Q: The target is a YpoC-like domain-containing protein from Macrococcus: MQAEEWFSMKETELDKLADSKHLHQEEGVQLIAEYRIALLEMMFEINDRRTVNLSELSELEYKPLNVVERVDYFSQNKFHFMRYQQMKTMRQELKKLKAVMEIRKKRKI

The starting nanobody, numbered sequentially along its chain, is: QVQLAETGGGLVQPGGARTLSCAASESLKRIILMGWYRQAPGKPRELVAEIINETDTIYGDSLKGRFTISRDNAANTVNLQMNNLAPEDTALYYCNAFPKPDKPVKLYWGQGTQVTVSS

Here is the predicted structure of the unmutated complex.
């Protein structure tokens, strides 16, 4: 059910907080933290890795550009509006990478 | 649902050390991430340290080297060793966790433990 429905629901909540400038408050901090780890899980799942391991970011076959620097930026607990917007951008990149991965898996049988 | 209990807070002299401990109601093997945040009066809650699975650690700005997060699977705790404490480290320290079978994905928080560094 799943990852896409969850992300859509959380983005609805986070977008409301961003629009009202409340991302820095307790609910916003919690939702951003949830979004960040879900994003990392998605990235590693696309690469058939069961465990998130940040030292492996540069070695992933399906990875966003500048992934190490961007994940480091997201992991700092500040600049909440900007890091949320950039995490949404990365989520869209991961959707494209997942589609590429699924096409390649079907052809490699 | 994960329940978290922090211990180890209290009053500390400047330059002192303290270890915070966070016990989880579920096995740490079922938890993707555990971490520590802190909130000083009038300031937003900020990252102190987190450990993802067993190996990946992230520290807040300028805390690496003074603070060390570690995982104790036998005690089912995540510990925060804090060294060379200063008055600016005074805050309410919160443990948090992401459990592995997480549909939905949810971050759980403890009640917090106060660390006060006397001036």
């Amino acid at each position: 059910m799943q990852a896409e429905e969850w992300f859509s629901m959380k983005e609805t909540e986070l977008d409301k907080l961003a629009d009202s400038k409340h991302l820095h408050q307790e609910e916003g901090v919690q939702l951003i933290a949830e979004y960040r780890i879900a994003l990392l899980e998605m990235m590693f799942e696309i690469n058939d890795r069961r465990t998130v391991n940040l030292s492996e970011l540069s070695e992933l076959e399906y990875k966003p550009l500048n992934v190490v620097e961007r994940v480091d930026y997201f992991s700092q607990n500040k600049f909440h509006f900007m890091r949320y917007q950039q995490m949404k951008t990365m989520r869209q990149e991961l959707k494209k990478l997942k589609a590429v991965m699924e096409i390649r898996k079907k052809r490699k049988i | 649902q994960v329940q978290l209990a922090e211990t180890g807070g209290g009053l500390v002299q400047p330059g002192g050390a303290r270890t915070l401990s966070c016990a989880a109601s579920e096995s740490l093997k079922r938890i993707i991430l555990m971490g520590w945040y802190r909130q000083a009066p009038g300031k937003p809650r900020e990252l102190v340290a987190e450990i993802i699975n067993e190996t990946d650690t992230i520290y807040g700005d300028s805390l690496k080297g003074r603070f060390t997060i570690s995982r104790d699977n036998a005690a089912n705790t995540v510990n925060l060793q804090m060294n060379n404490l200063a008055p600016e480290d005074t805050a309410l320290y919160y443990c948090n966790a992401f459990p592995k079978p997480d549909k939905p994905v949810k971050l759980y928080w403890g009640q917090g433990t106060q660390v006060t560094v006397s001036s």

A: All structures and binding effects here are computed predictions, not experimental measurements.

Q: What happens with phenylalanine in place of the binder's Ile52, in CDR2?

A: The replacement is computed to be favorable, and this candidate becomes the template for further changes. The starting design has no reliable binding pose, whereas Phe52 settles against target Ile37, Leu40, Val52 and Leu54. Its broad ring probably covers this hydrophobic patch better than isoleucine can.

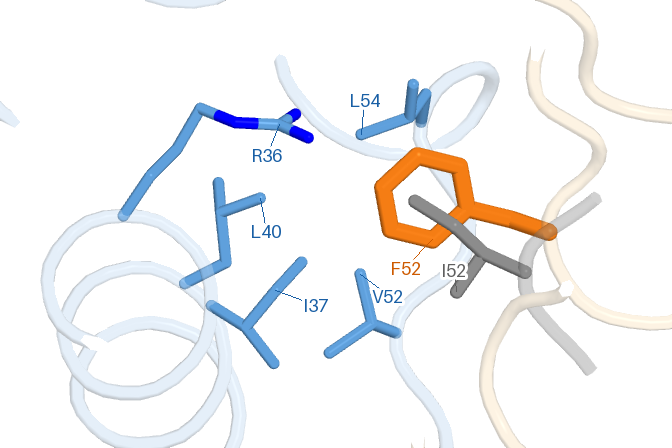
Phenylalanine (orange) in place of binder Ile52 (gray), with target Arg36, Ile37, Leu40, Val52 and Leu54 (blue). Each close-up shows one of several predicted models, with close polar atoms joined by dashes; the text follows the consensus of the predictions, so the two can differ.

Q: What about valine in place of Phe52, with glycine in place of Leu107 in CDR3?

A: That pair is computed to be strongly unfavorable, leaving no dependable pose. It removes both the ring and the leucine side chain lying against target Gln30 and Glu34, and either loss could matter.

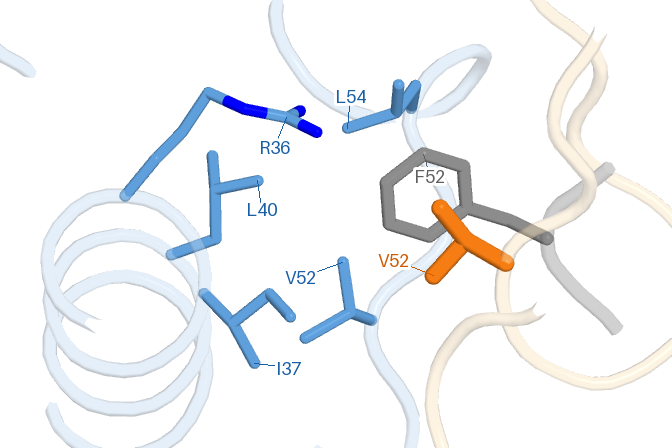
Valine in place of binder Phe52, near target Ile37, Leu40, Val52 and Leu54.

Q: And glutamine in place of Tyr59 in CDR2, with leucine in place of Lys106 in CDR3?

A: The computed effect is very unfavorable. In the template, Tyr59 only grazes target Gln76, and Lys106 grazes target Gln30 and Glu34. Such light contacts do not explain why the pose becomes uncertain.

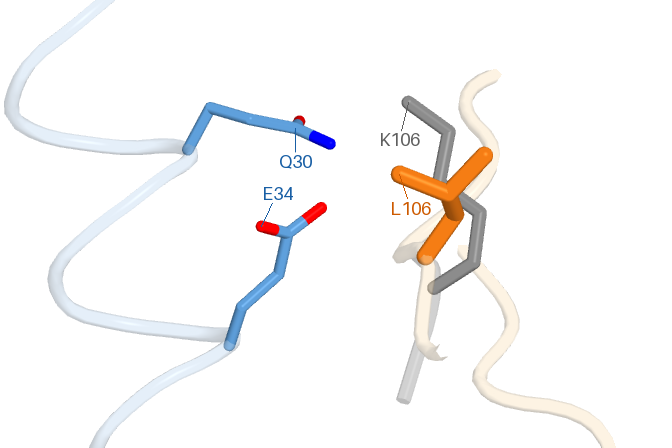
Leucine in place of binder Lys106, beside target Gln30 and Glu34.

Q: How about alanine in place of Glu50 in CDR2, with tyrosine in place of Lys106?

A: This candidate is computed to be strongly unfavorable and cannot be placed reliably. Glu50 forms a salt bridge with target Arg36 that alanine cannot make, a plausible cost, though the tyrosine may contribute.

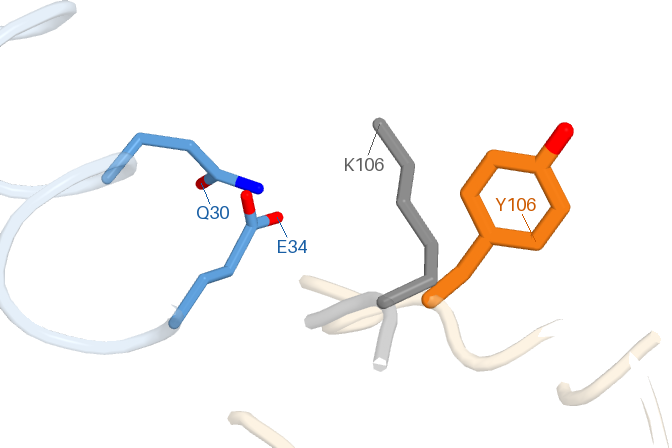
Tyrosine in place of binder Lys106, overlaid on the template's pose near target Gln30 and Glu34.

Q: What of threonine in place of Asp56 in CDR2, with proline in place of Val105 in CDR3?

A: Together they are computed to be unfavorable. Asp56 touches target Leu54 and hydrogen-bonds to the backbone there and at Ser55, while Val105 rests on target Glu34, Ile37 and Ala38. The candidate has no clear pose, and the two effects cannot be separated.

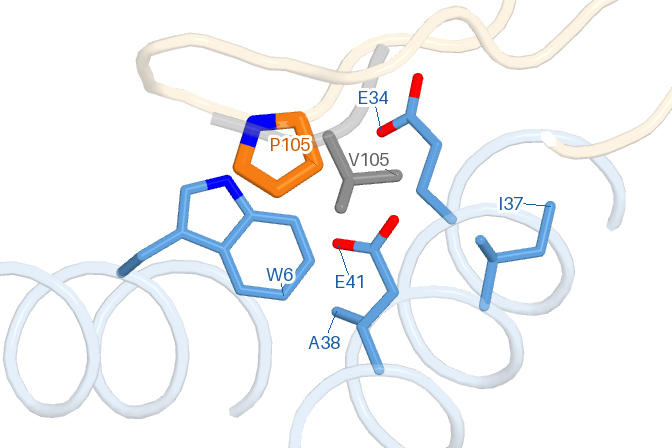
Proline in place of binder Val105, near target Trp6, Glu34, Ile37 and Ala38.

Q: Suppose the binder has isoleucine in place of Leu33 in CDR1 and arginine in place of Glu50?

A: The result is computed to be very unfavorable, with no settled pose. Leu33 only brushes target Ile37, but Glu50 pairs with target Arg36, so reversing its charge probably turns attraction into repulsion. The isoleucine's share is unknown.

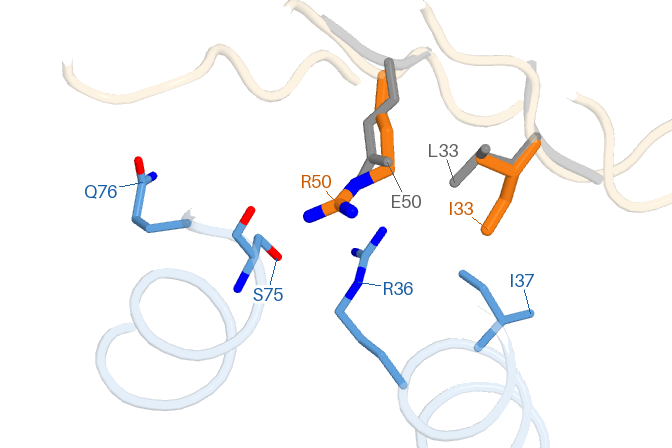
Arginine in place of binder Glu50 and isoleucine in place of Leu33, overlaid on the template's pose near target Arg36 and Ile37.

Q: What does aspartate in place of Leu107 do alone?

A: It is computed to be strongly unfavorable, and the pose becomes unreliable. Leu107 lies against target Gln30 and Glu34 and hydrogen-bonds to them through its backbone. A negative charge so near that glutamate is likely repelled.

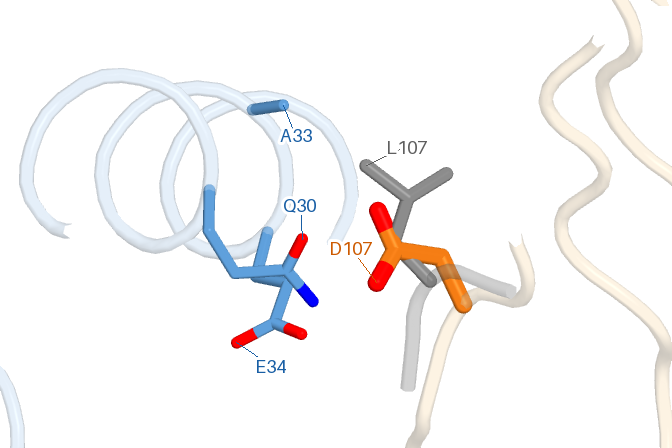
Aspartate in place of binder Leu107, overlaid on the template's pose near target Gln30, Ala33 and Glu34.

Q: And phenylalanine in place of Pro104 with proline in place of Val105, both in CDR3?

A: This pair is computed to be strongly favorable, and both enter the template. Where Pro104 hardly reaches target Trp6, Phe104 nestles against target Met1, Ala3 and Trp6. Pro105 retains contact with target Ile37 and Ala38. Elsewhere, binder Tyr37 trades target Val29 for Asn77, which binder Glu46 leaves, and binder Leu47 and Tyr59 engage target Gln76. The ring plausibly buries more nonpolar surface while proline steadies the loop, but neither earns the credit alone.

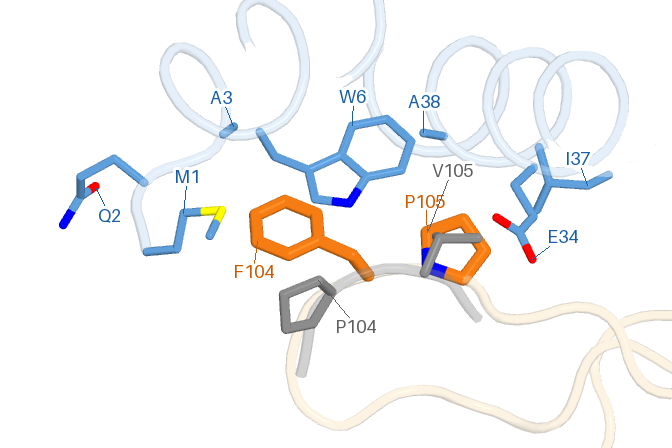
Phenylalanine in place of binder Pro104 and proline in place of Val105, with target Met1, Ala3, Trp6, Ile37 and Ala38.

Q: What about leucine in place of both Phe52 and Pro105?

A: That is computed to be very unfavorable, with no trustworthy pose. Leucine is nonpolar too, so the patches around target Leu40 and Ala38 may need a particular shape or rigidity as well as hydrophobicity.

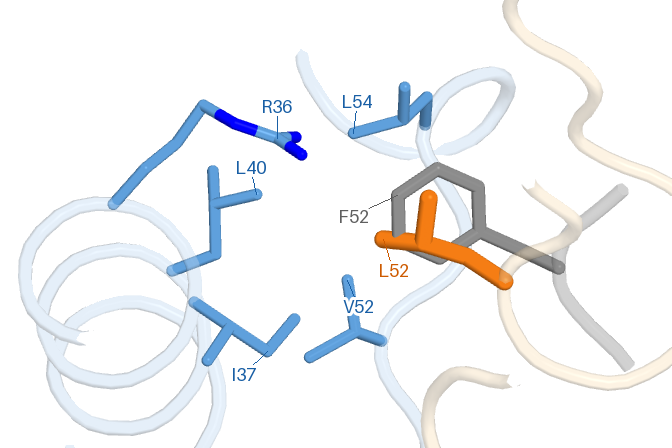
Leucine in place of binder Phe52, near target Ile37, Leu40, Val52 and Leu54.

Q: How does asparagine in place of Ile58 in CDR2 fare with serine in place of Leu107?

A: The combination is computed to be favorable and becomes the template. Ile58 leans on target Leu54 and Ser75, whereas Asn58 hydrogen-bonds to the backbone of target Ser75 and Asn77 and lies against Gln76 and Asn77. Ser107 hydrogen-bonds to target Gln30, replacing leucine's packing and backbone bonds.

The pose also shifts: binder Ile32 gains target Ile37 and Val52, and binder Tyr37 gains target Glu26, while some framework contacts with target Gln76 and Asn77 go. The benefit could come from either polar side chain or from this repositioning.

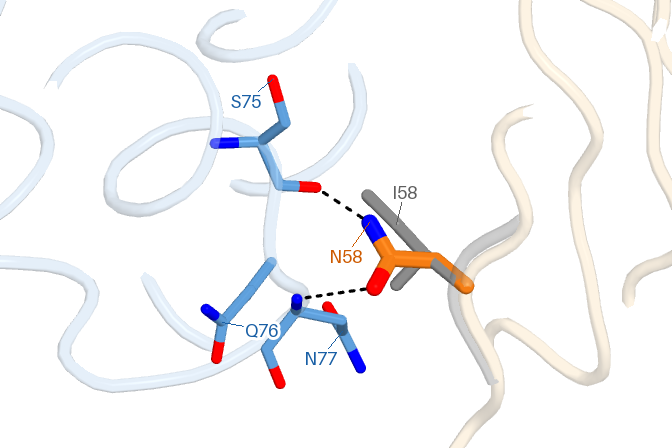
Asparagine in place of binder Ile58, with the earlier binder overlaid on the new pose near target Ser75, Gln76 and Asn77.

Q: What follows from isoleucine in place of Leu28 in CDR1 and alanine in place of Ser107?

A: The computed outcome is strongly unfavorable. Neither residue at position 28 touches the target steadily. Alanine loses serine's hydrogen bond to target Gln30, and binder Tyr37 and Asn96 also lose contacts with that glutamine, suggesting a wider disturbance.

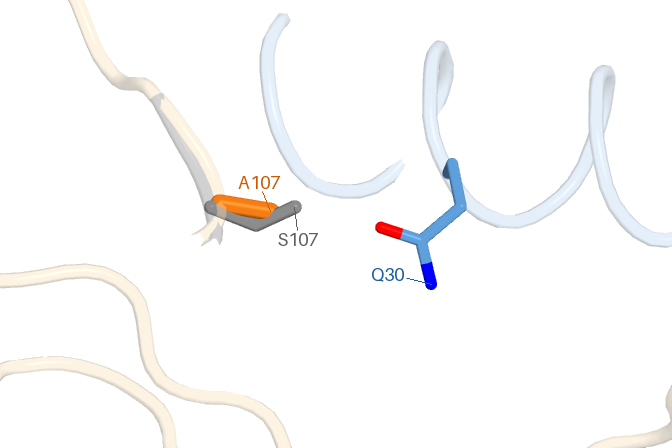
Alanine in place of binder Ser107, beside target Gln30.

Q: And serine in place of Asp56, again with alanine in place of Ser107?

A: This too is computed to be very unfavorable. Ser56 removes a negative charge near target Asp72, which might help, but keeps little of the contact with target Leu54. Meanwhile, binder positions 37, 96, 98 and 107 all lose interactions with target Gln30.

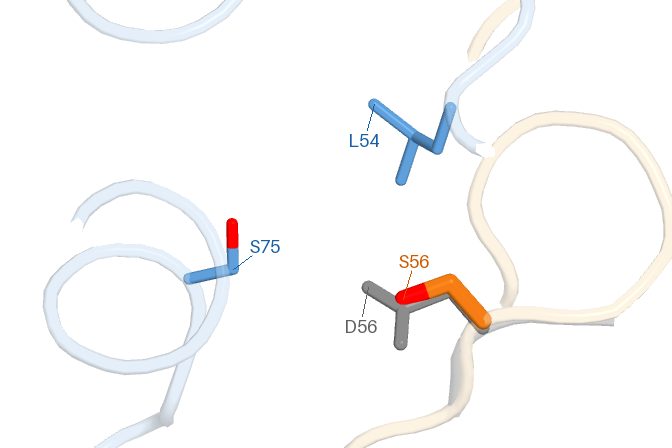
Serine in place of binder Asp56, near target Leu54 and Ser75.

Q: What if serine in place of Asp56 comes with valine in place of Leu33?

A: The candidate is computed to be strongly unfavorable. Val33 still meets target Ile37, while Ser56 trades packing against target Leu54 for a hydrogen bond to its backbone and contact with target Asn53. The pose shifts, and binder Tyr37 leaves target Glu26 and Gln30, which may outweigh the new contacts.

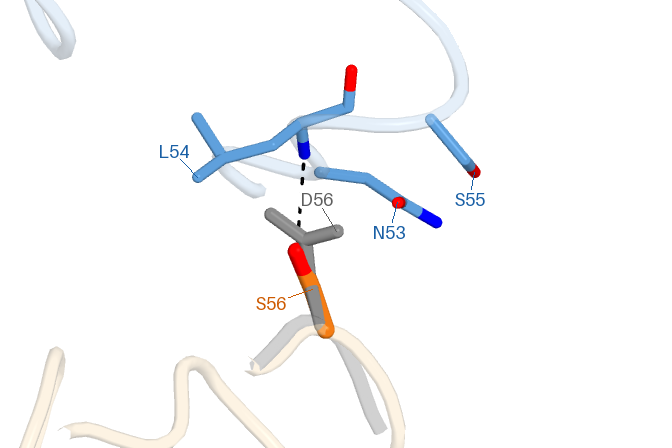
Serine in place of binder Asp56, with the earlier binder overlaid on the new pose near target Asn53, Leu54 and Ser55.

Q: How about threonine in place of Asn58, plus alanine in place of Ser107?

A: They are computed to be very unfavorable. Thr58 keeps the hydrogen bond to the backbone of target Ser75 but not Asn77. Hydrogen bonds from binder positions 37, 96 and 107 to target Gln30 also vanish, so both sites may contribute.

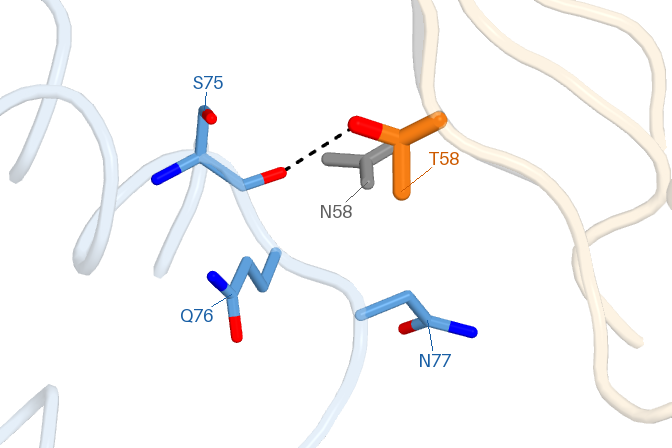
Threonine in place of binder Asn58, with target Ser75, Gln76 and Asn77.

Q: What of leucine in place of the binder's Asn53 in CDR2, with asparagine in place of Phe98 in CDR3?

A: The effect is computed to be strongly unfavorable. Leu53 touches target Val52 but loses the hydrogen bond to its backbone. Phe98 spans target Gln30, Ala33, Glu34 and Ile37, while the smaller, polar Asn98 reaches only Ile37, probably leaving that helix poorly covered.

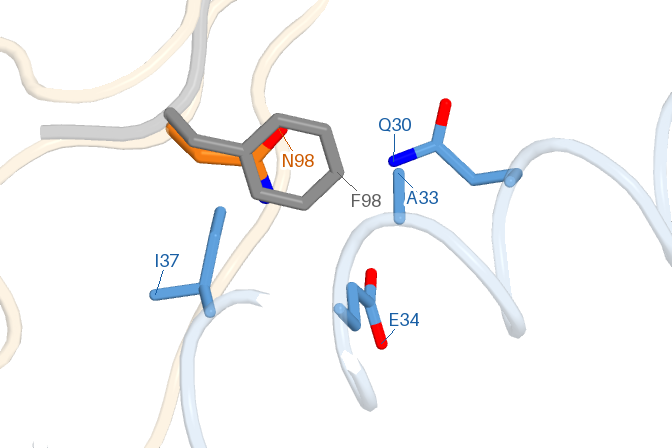
Asparagine in place of binder Phe98, with target Gln30, Ala33, Glu34 and Ile37.

Q: And asparagine in place of Lys100 with valine in place of Lys103, in CDR3?

A: This pair is computed to be very unfavorable and lacks a reliable pose. Lys100 forms a salt bridge with target Glu41 and hydrogen-bonds to the backbone of target Arg50, as Lys103 does to that of target Met1. Losing either long, positive side chain could loosen the loop's hold.

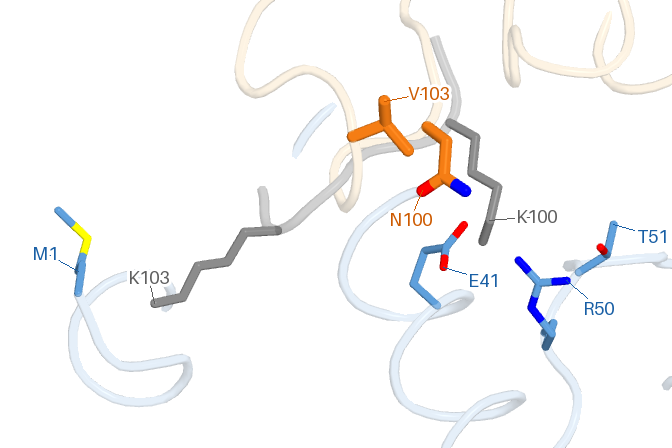
Asparagine in place of binder Lys100 and valine in place of Lys103, overlaid on the template's pose near target Met1, Glu41 and Arg50.

Q: What does valine in place of Phe98 do by itself?

A: It is computed to be strongly unfavorable. Of the ring's partners, valine keeps only target Ile37. Although binder Ser107 gains contacts, Tyr37 loses target Gln30 and Lys100 loses its salt bridge to target Glu41. A small nonpolar residue seems unable to supply the ring's reach.

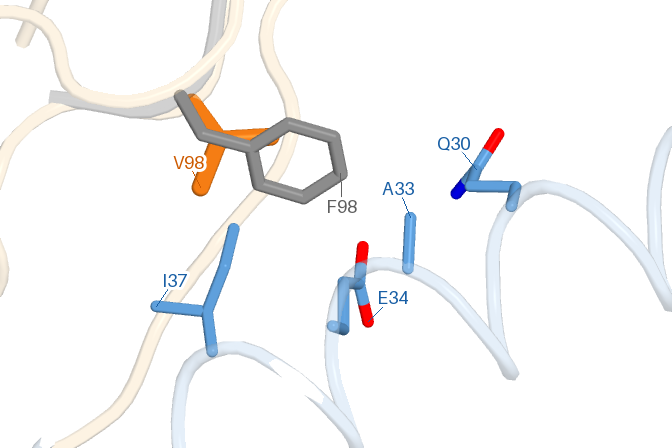
Valine in place of binder Phe98, with target Gln30, Ala33, Glu34 and Ile37.

Q: What about glutamate in place of Leu33 and arginine in place of Lys100?

A: The computed result is very unfavorable, with the pose uncertain. Glutamate puts a charge where leucine meets target Ile37, probably a poor match. Arginine stays positive but may fit differently at target Glu41, so neither is singled out.

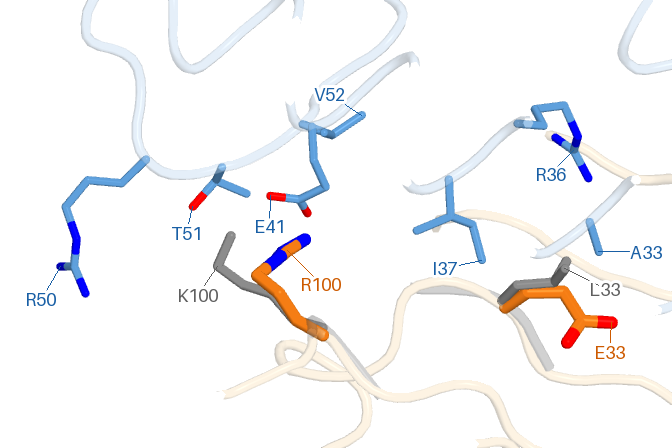
Glutamate in place of binder Leu33 and arginine in place of Lys100, overlaid on the template's pose near target Ile37, Glu41 and Arg50.

Q: And alanine in place of Ser107 alone?

A: That replacement is computed to be strongly unfavorable. The hydrogen bond to target Gln30 disappears, and binder Tyr37 and Phe98 lose their packing against that glutamine. The hydroxyl appears to organize this region, and its loss could account for the earlier Ala107 candidates too.

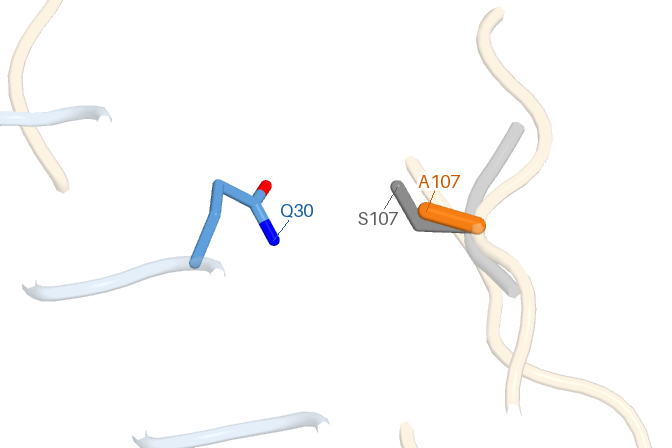
Alanine in place of binder Ser107, near target Gln30.

Q: Which design is best overall?

A: The template carrying Phe52, Asn58, Phe104, Pro105 and Ser107 is computed to be far more favorable than the start, with a confidently predicted interface: QVQLAETGGGLVQPGGARTLSCAASESLKRIILMGWYRQAPGKPRELVAEIFNETDTNYGDSLKGRFTISRDNAANTVNLQMNNLAPEDTALYYCNAFPKPDKFPKSYWGQGTQVTVSS

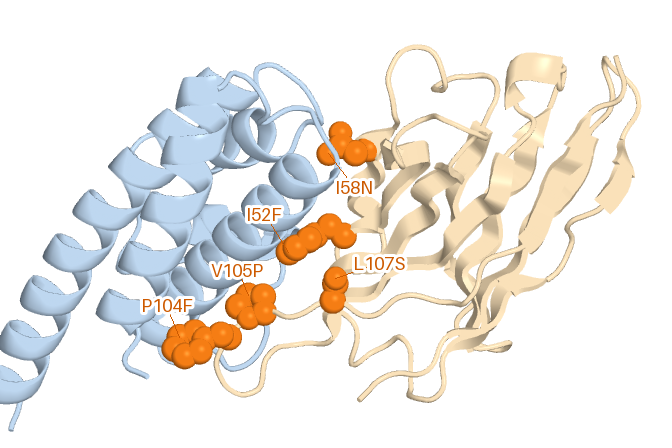
The whole final complex, with the target pale blue, the binder pale orange and side chains that differ from the start as orange spheres.

Q: What does this target want from a binder?

A: The predictions favor aromatic rings at binder position 52, against target Leu40, Val52 and Leu54; at 98, along the target helix from Gln30 to Ile37; and at 104, against target Met1, Ala3 and Trp6, with proline following at 105. Nonpolar binder residues at 32 and 33 help cover target Ile37.

Around these, they favor matched polar partners: binder Glu50 for target Arg36, Lys100 for target Glu41, Arg45 for target Glu26, and Asn58 for the target backbone at Ser75 and Asn77. Binder Ser107, Tyr37 and Asn96 together hold target Gln30.

They disfavor shrinking Phe98 and putting alanine or aspartate at 107. Less directly, paired replacements argue against aliphatic residues at 52, a charge at 33, and breaking the salt bridges at 50 and 100.